Interviewer: The target is a microsporidian protein containing a ribosomal protein eL8/eL30/eS12/Gadd45 domain: MAKKNTKETAFEDKLPLAIQTGDVLFGFKECIKSLMNQRCKMIVVSGNFPPLKRKMLEYYAYLNNNVPLYFFNGTNNDLARSCDKFYRVGVLSIIDDGEADLIPAEAA

The starting binder is a nanobody, numbered sequentially rather than by an antibody scheme: QVQLVESGGGLVQAGGSLRLSCAASGYTSSIRIMGWFRQAPGKEREGVAAMDAGDGSALYADSVKGRFTISRDKGKNTVYLQMDSLKPEDTATYYCAAEVLSRGGITSRQWGQGTQVTVSS

The two are predicted to dock like this:
Amino acid sequence: MAKKNTKETAFEDKLPLAIQTGDVLFGFKECIKSLMNQRCKMIVVSGNFPPLKRKMLEYYAYLNNNVPLYFFNGTNNDLARSCDKFYRVGVLSIIDDGEADLIPAEAA
Amino acid sequence: QVQLVESGGGLVQAGGSLRLSCAASGYTSSIRIMGWFRQAPGKEREGVAAMDAGDGSALYADSVKGRFTISRDKGKNTVYLQMDSLKPEDTATYYCAAEVLSRGGITSRQWGQGTQVTVSS
């Protein structure tokens, strides 16, 4: 387990709590749907996510009012670890961050 | 860290044209997307046009395709919206908006103050 670093790893440390206490959707299709129905509050995308799909996510997030994207500095395997998942995670949509306080104040 | 200033709004007859400008200042290298939204009275704010800051590709709302054109100057700090064949339903406050990327890898939205466009019949 990486040691706590309030500046560099704070976001990643909060992902499991958001998943446990909030409402998070996984996968490209679910993320796009959540943006289209205006439920999405934030997108997290892995560094190796396919570029064309990433551009689509950026445009859909742009079209939604105040939906930030986090460009995770790591692969879909690394993001899966941060989510405590046994499967690869390329992209996820945060609907409700629960107790994790992940969503930037300006976006909430 | 990014400030957006719009200009070019006004009153125009149906069928006429207007050109909106949005000048960006500050950490403009952090801009990923820049474009335009509009909000008519009693309606929700909607996207009109967007331009990728890197490759200049553009996306338009269906309601304005063929009539509106987004462009930018060579410096990439000013974005324009050329609005042709204007209709009364185009009447709205037009907002410049940018998605900017912070060092933490999270984007945020920056808004201009808005400029009024009124199209009379």

Where do they meet?

Designer: The binder's CDR1, CDR2 and framework cover a target helix bearing K55, E58, Y59, Y62 and L63, while CDR3 runs along the target strand from L69 to F71. All the structures and outcomes here are computed predictions, not measurements.

Interviewer: Each variant is made from the working design, the best so far, and compared with it. What happens with three CDR3 swaps: L to R at position 101, G to V at position 105 and R to Y at position 109?

Designer: That variant comes out far behind in the prediction, with no reliable binding pose. In the starting binder, L101 rests against target F71, G105 forms a backbone hydrogen bond with it, and R109 contacts target Y62 and N66. Any of the swaps could be responsible.

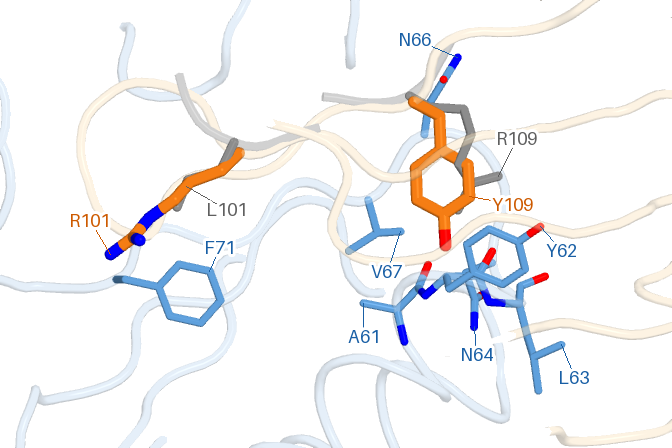
The swaps at 101 and 109 overlaid on the earlier pose near target Y62, N66 and F71, with old side chains gray, new ones orange and target residues blue. Throughout, dashed lines are the polar contacts of just the one model drawn; the text follows the consensus of the predictions, so the two can differ.

Interviewer: What about T to I at position 107, also in CDR3?

Designer: It is a much poorer predicted binder, and the model cannot place it confidently. Binder T107 lies against target F71 and hydrogen-bonds to the backbone of target L69 through both its backbone and its side chain. Isoleucine is larger and has no hydroxyl, so it probably leaves that strand edge without a partner.

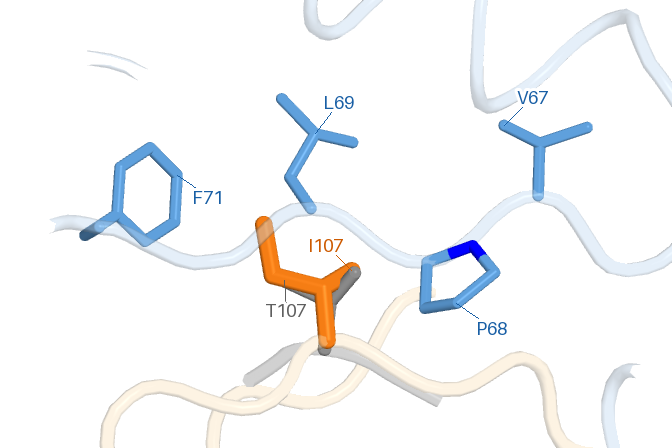
T to I at position 107, overlaid on the earlier pose near target L69 and F71.

Interviewer: Take A to V at position 58, L to Q at position 59 and G to Y at position 105.

Designer: Together they fall far behind in the prediction, leaving the pose uncertain. In CDR2, A58 only grazes target Y59, while L59 sits against its ring. Glutamine may suit that surface less well, or tyrosine may obstruct binder G105's pairing with target F71. The effects cannot be separated.

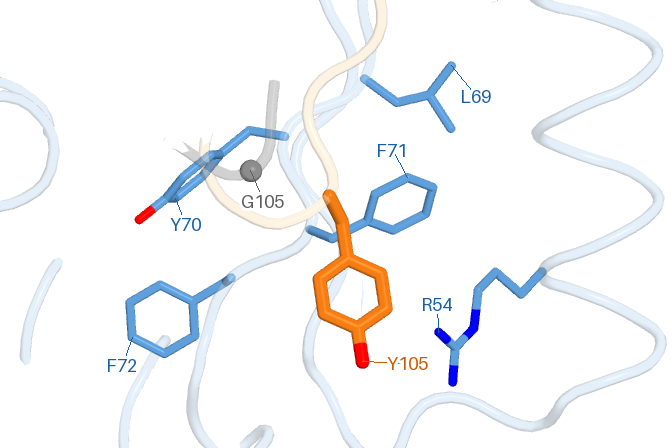
G to Y at position 105, overlaid on the earlier pose near target Y70 and F71.

Interviewer: How about G to S at position 35, E to Q at position 99 and I to E at position 106?

Designer: The result is a far poorer predicted binder with no dependable pose. Binder G35 and E99 both contact target Y62, and binder I106 nestles against target M42 and Y70. Putting a charge on that hydrophobic patch is a plausible cost, though this swap is not isolated.

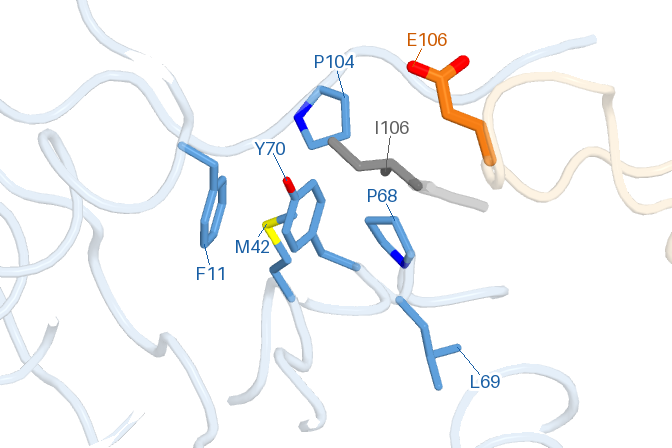
I to E at position 106, near target F11, M42 and Y70.

Interviewer: And R to A at position 109?

Designer: It comes out ahead in the prediction and becomes the working design. Binder R109 lies against target Y62 and N66 and hydrogen-bonds to the Y62 backbone; alanine keeps only the N66 contact. Elsewhere, binder L59 now reaches target L63, and binder E99 meets target E58, despite their like charges. Removing the long side chain may let the binder settle more closely onto the helix.

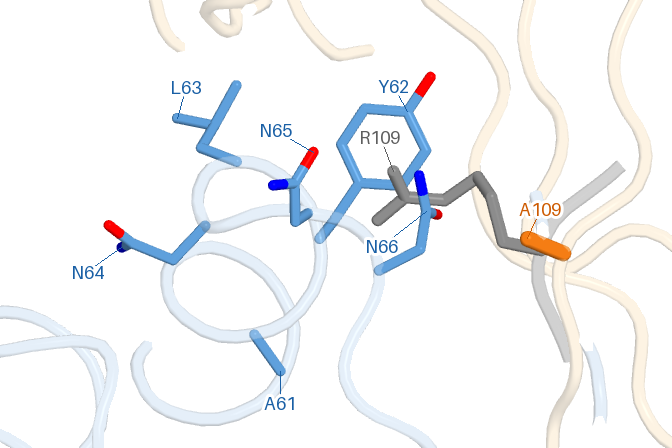
R to A at position 109, near target Y62 and N66.

Interviewer: With A109 in place, what follows from S to I at position 57, I to V at position 106 and T to V at position 107?

Designer: The prediction puts this far behind and offers no trustworthy pose. Binder S57 hydrogen-bonds to target K55 and Y59, and valine at 106 would have less reach toward target M42 and Y70. Valine at 107 keeps threonine's shape without its hydroxyl. That fits the isoleucine result, but the other swaps could also explain the loss.

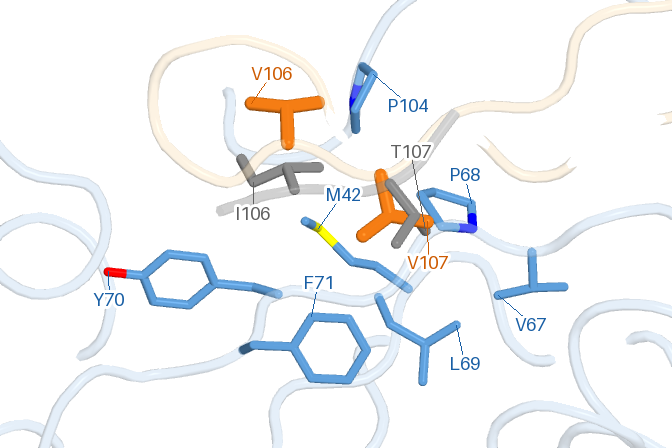
The valine swaps at 106 and 107, overlaid on the earlier pose near target M42, L69, Y70 and F71.

Interviewer: Consider M to I at position 34, A to T at position 58 and L to Y at position 101.

Designer: That makes a much poorer predicted binder. Before and after, binder positions 34 and 58 just brush target Y62 and Y59, respectively. The visible change is at 101, where leucine contacts target F71 and tyrosine finds no stable partner. That loss may matter, but so might effects of the other swaps on the nanobody's own structure.

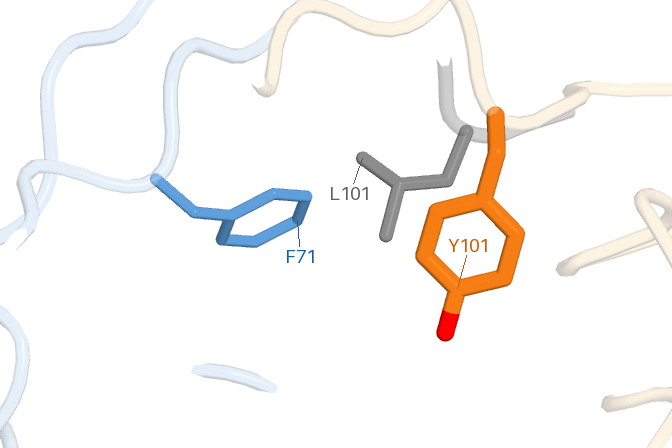
L to Y at position 101, near target F71.

Interviewer: What does D to S at position 52 do?

Designer: It comes out well behind in the prediction. This CDR2 aspartate forms a salt bridge with target K55 in the starting design, but in the working design it only skims target K55 and Y59, as does serine. Binder E99 also loses its contact with target E58. These changes do not explain such a large drop.

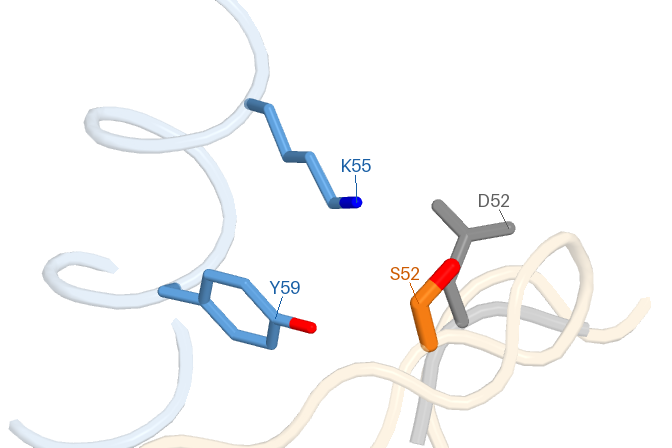
D to S at position 52, near target K55 and Y59.

Interviewer: What about S to G at position 57, R to P at position 103 and G to N at position 104?

Designer: This is a better predicted binder, so all three swaps enter the working design. Binder G57 keeps the backbone hydrogen bond to target Y59 but gives up serine's side-chain bonds to target K55 and Y59. In CDR3, position 103 makes no lasting contact either way, and 104 stays at the fringe of target Y70. The contacts do not account for the gain. Loop shape might, but no single swap can take the credit.

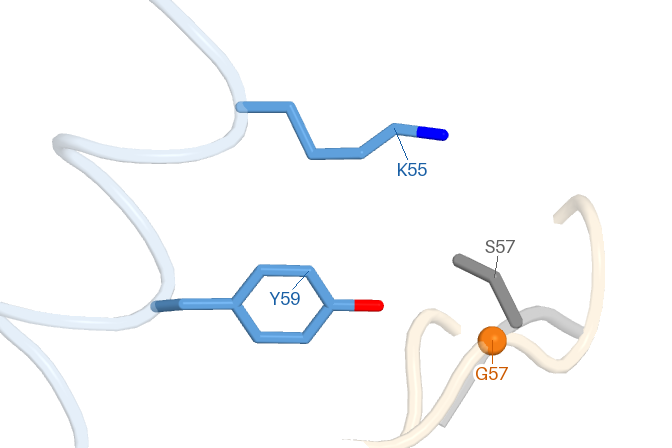
S to G at position 57, near target K55 and Y59.

Interviewer: From there, how do I to T at position 33, D to I at position 55 and I to H at position 106 fare?

Designer: They land far behind in the prediction, without a convincing pose. Binder I33, in CDR1, sits against target E58, Y59 and Y62. Binder D55 forms a salt bridge with target K55, and binder I106 now touches target F11 as well as M42 and Y70. The swaps remove that charge and make both hydrophobic positions more polar, so several causes are possible.

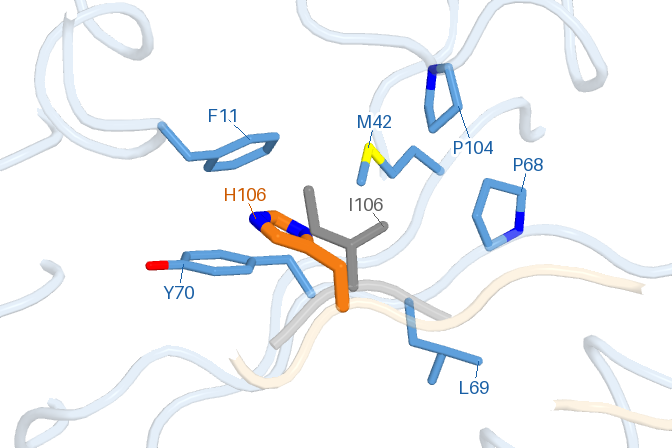
I to H at position 106, overlaid on the earlier pose near target F11, M42 and Y70.

Interviewer: And I to L at position 33, L to F at position 59 and I to G at position 106?

Designer: The variant is a far poorer predicted binder, and its placement is unresolved. Glycine removes the side chain that meets target F11, M42 and Y70. The other swaps stay hydrophobic but change the shapes offered to the helix around target Y59. Lost contact or poor fit could each contribute.

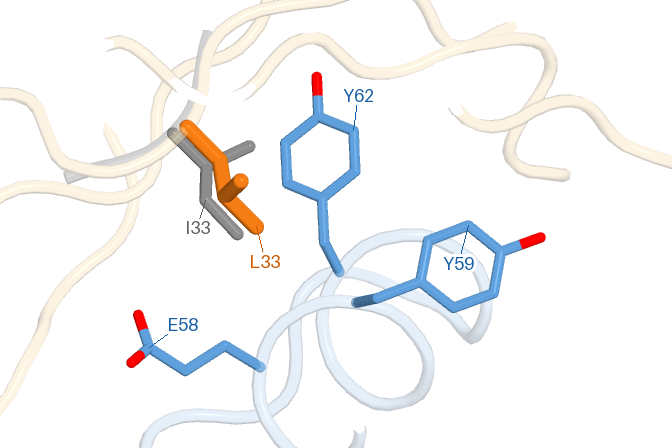
I to L at position 33, near target E58, Y59 and Y62.

Interviewer: What does I to T at position 33 do alone?

Designer: Even alone it falls far behind in the prediction, with no reliable pose. Threonine branches like isoleucine but is shorter and polar, so it probably covers the rings of target Y59 and Y62 less well. This swap could be enough to explain the earlier combination containing it.

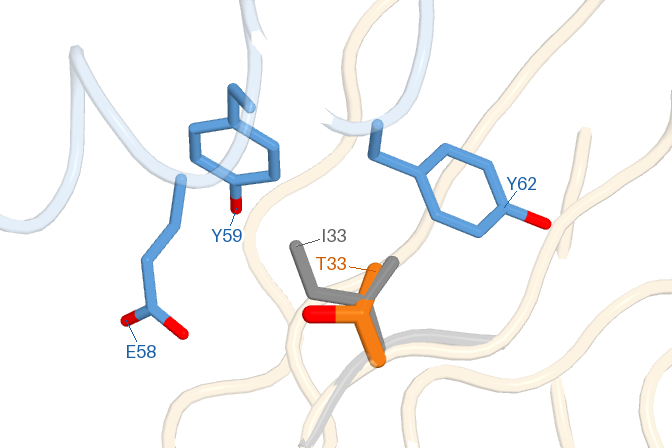
I to T at position 33, overlaid on the earlier pose near target E58, Y59 and Y62.

Interviewer: And I to S at position 33?

Designer: It too is a much poorer predicted binder that cannot be positioned with confidence. Serine offers even less hydrophobic surface where isoleucine meets target E58, Y59 and Y62, which supports the same reading.

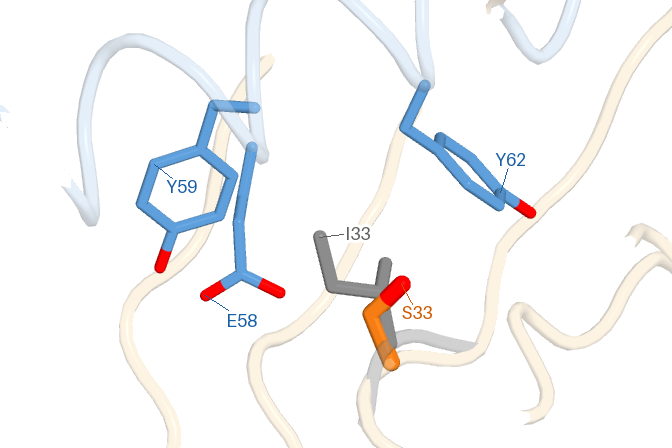
I to S at position 33, overlaid on the earlier pose near target E58, Y59 and Y62.

Interviewer: What about S to N at position 108, in CDR3?

Designer: It comes out about level in the prediction, and the working design keeps serine. Binder S108 only grazes target E106, and asparagine makes no consistent contact. This side chain seems to contribute little to the interface.

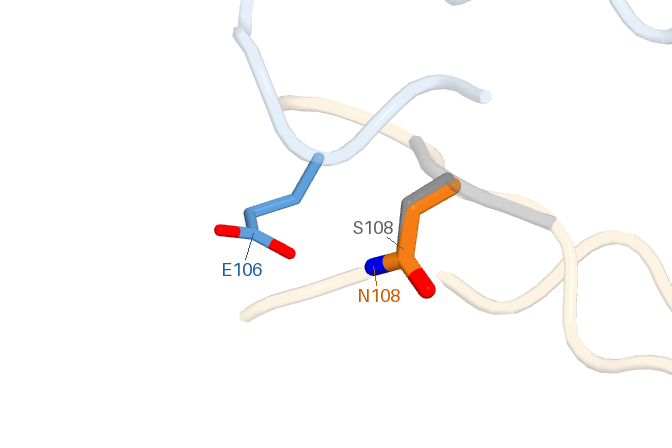
S to N at position 108, near target E106.

Interviewer: How does L to R at position 101 fare by itself?

Designer: The prediction places it far behind, with no settled pose. A long, charged side chain replaces the leucine resting on target F71. Together with the tyrosine variant, this suggests that the spot favors a compact, nonpolar group. It may also explain the first variant's result.

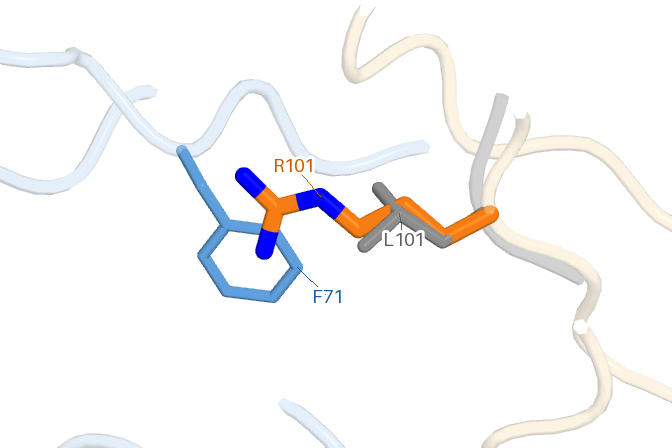
L to R at position 101, overlaid on the earlier pose near target F71.

Interviewer: And L to E at position 59?

Designer: That gives a far poorer predicted binder and no credible pose. Binder L59 lies across target Y59 and L63, a largely nonpolar surface where a carboxylate would probably be costly to bury. The variants with glutamine or phenylalanine here also fall behind, though both carry other swaps.

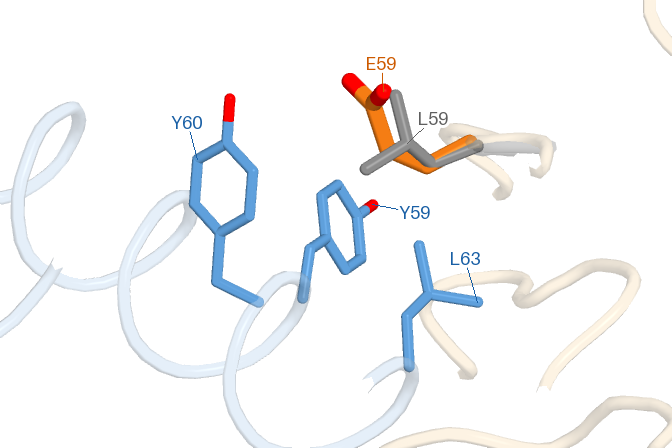
L to E at position 59, near target Y59, Y60 and L63.

Interviewer: What happens with G to M at position 35, in CDR1?

Designer: It comes out far behind in the prediction. Methionine presses against target Y62 in place of glycine's backbone hydrogen bond, and the pose shifts. Binder D52 gains a salt bridge with target K55 and binder A109 reaches target Y62. However, binder I33 loses target Y59 and Y62, and binder F37 loses target N66. Glycine probably leaves room for the Y62 ring, which would also fit the variant with serine here.

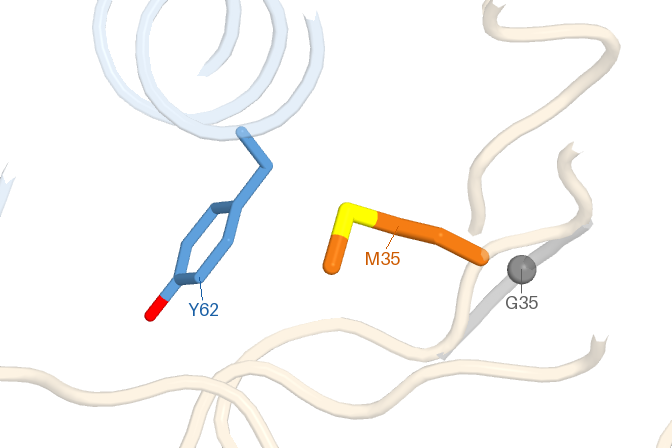
G to M at position 35 near target Y62, with the old binder overlaid on the new pose.

Interviewer: Which design is best overall?

Designer: The working design with G57, P103, N104 and A109. It is a far better predicted binder than the start, with a confidently modelled interface.

Its sequence is: QVQLVESGGGLVQAGGSLRLSCAASGYTSSIRIMGWFRQAPGKEREGVAAMDAGDGGALYADSVKGRFTISRDKGKNTVYLQMDSLKPEDTATYYCAAEVLSPNGITSAQWGQGTQVTVSS

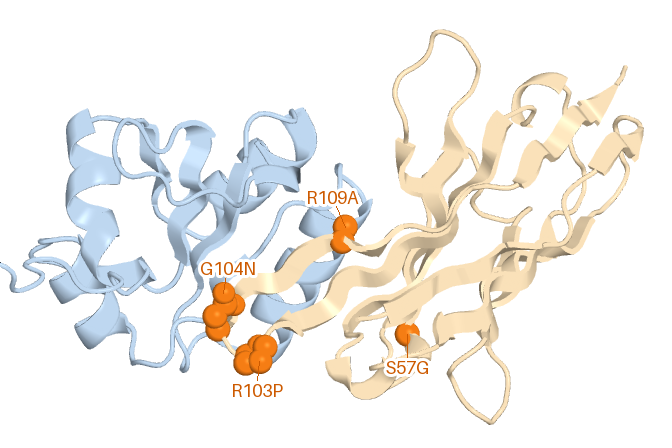
The final complex, with the target pale blue, the binder pale orange and side chains that differ from the start as orange spheres.

Interviewer: So what does this target want from a binder?

Designer: On the helix, the predictions favor hydrophobic cover for target Y59, Y62 and L63, supplied by binder I33, F37, A50 and L59. Target Y62 appears to need space at binder G35, and it hydrogen-bonds to the backbones of binder G35 and A97. Alanine is preferred to arginine at binder position 109. Nearby, binder R32 and D55 form salt bridges with target E58 and K55, though neither is tested alone.

Along the strand, they favor a CDR3 that pairs its backbone with target F71 and L69 through binder G105 and T107, with threonine's hydroxyl adding to the hold. Binder L101 supplies an aliphatic partner for target F71, and binder I106 does the same for target F11, M42 and Y70, although the evidence at 105 and 106 comes only from combined swaps.

The predictions argue against small polar residues at binder position 33, bulk at 35, glutamate at 59, arginine at 101 and a purely hydrophobic side chain at 107. They also favor keeping binder D52, despite how little it touches the target.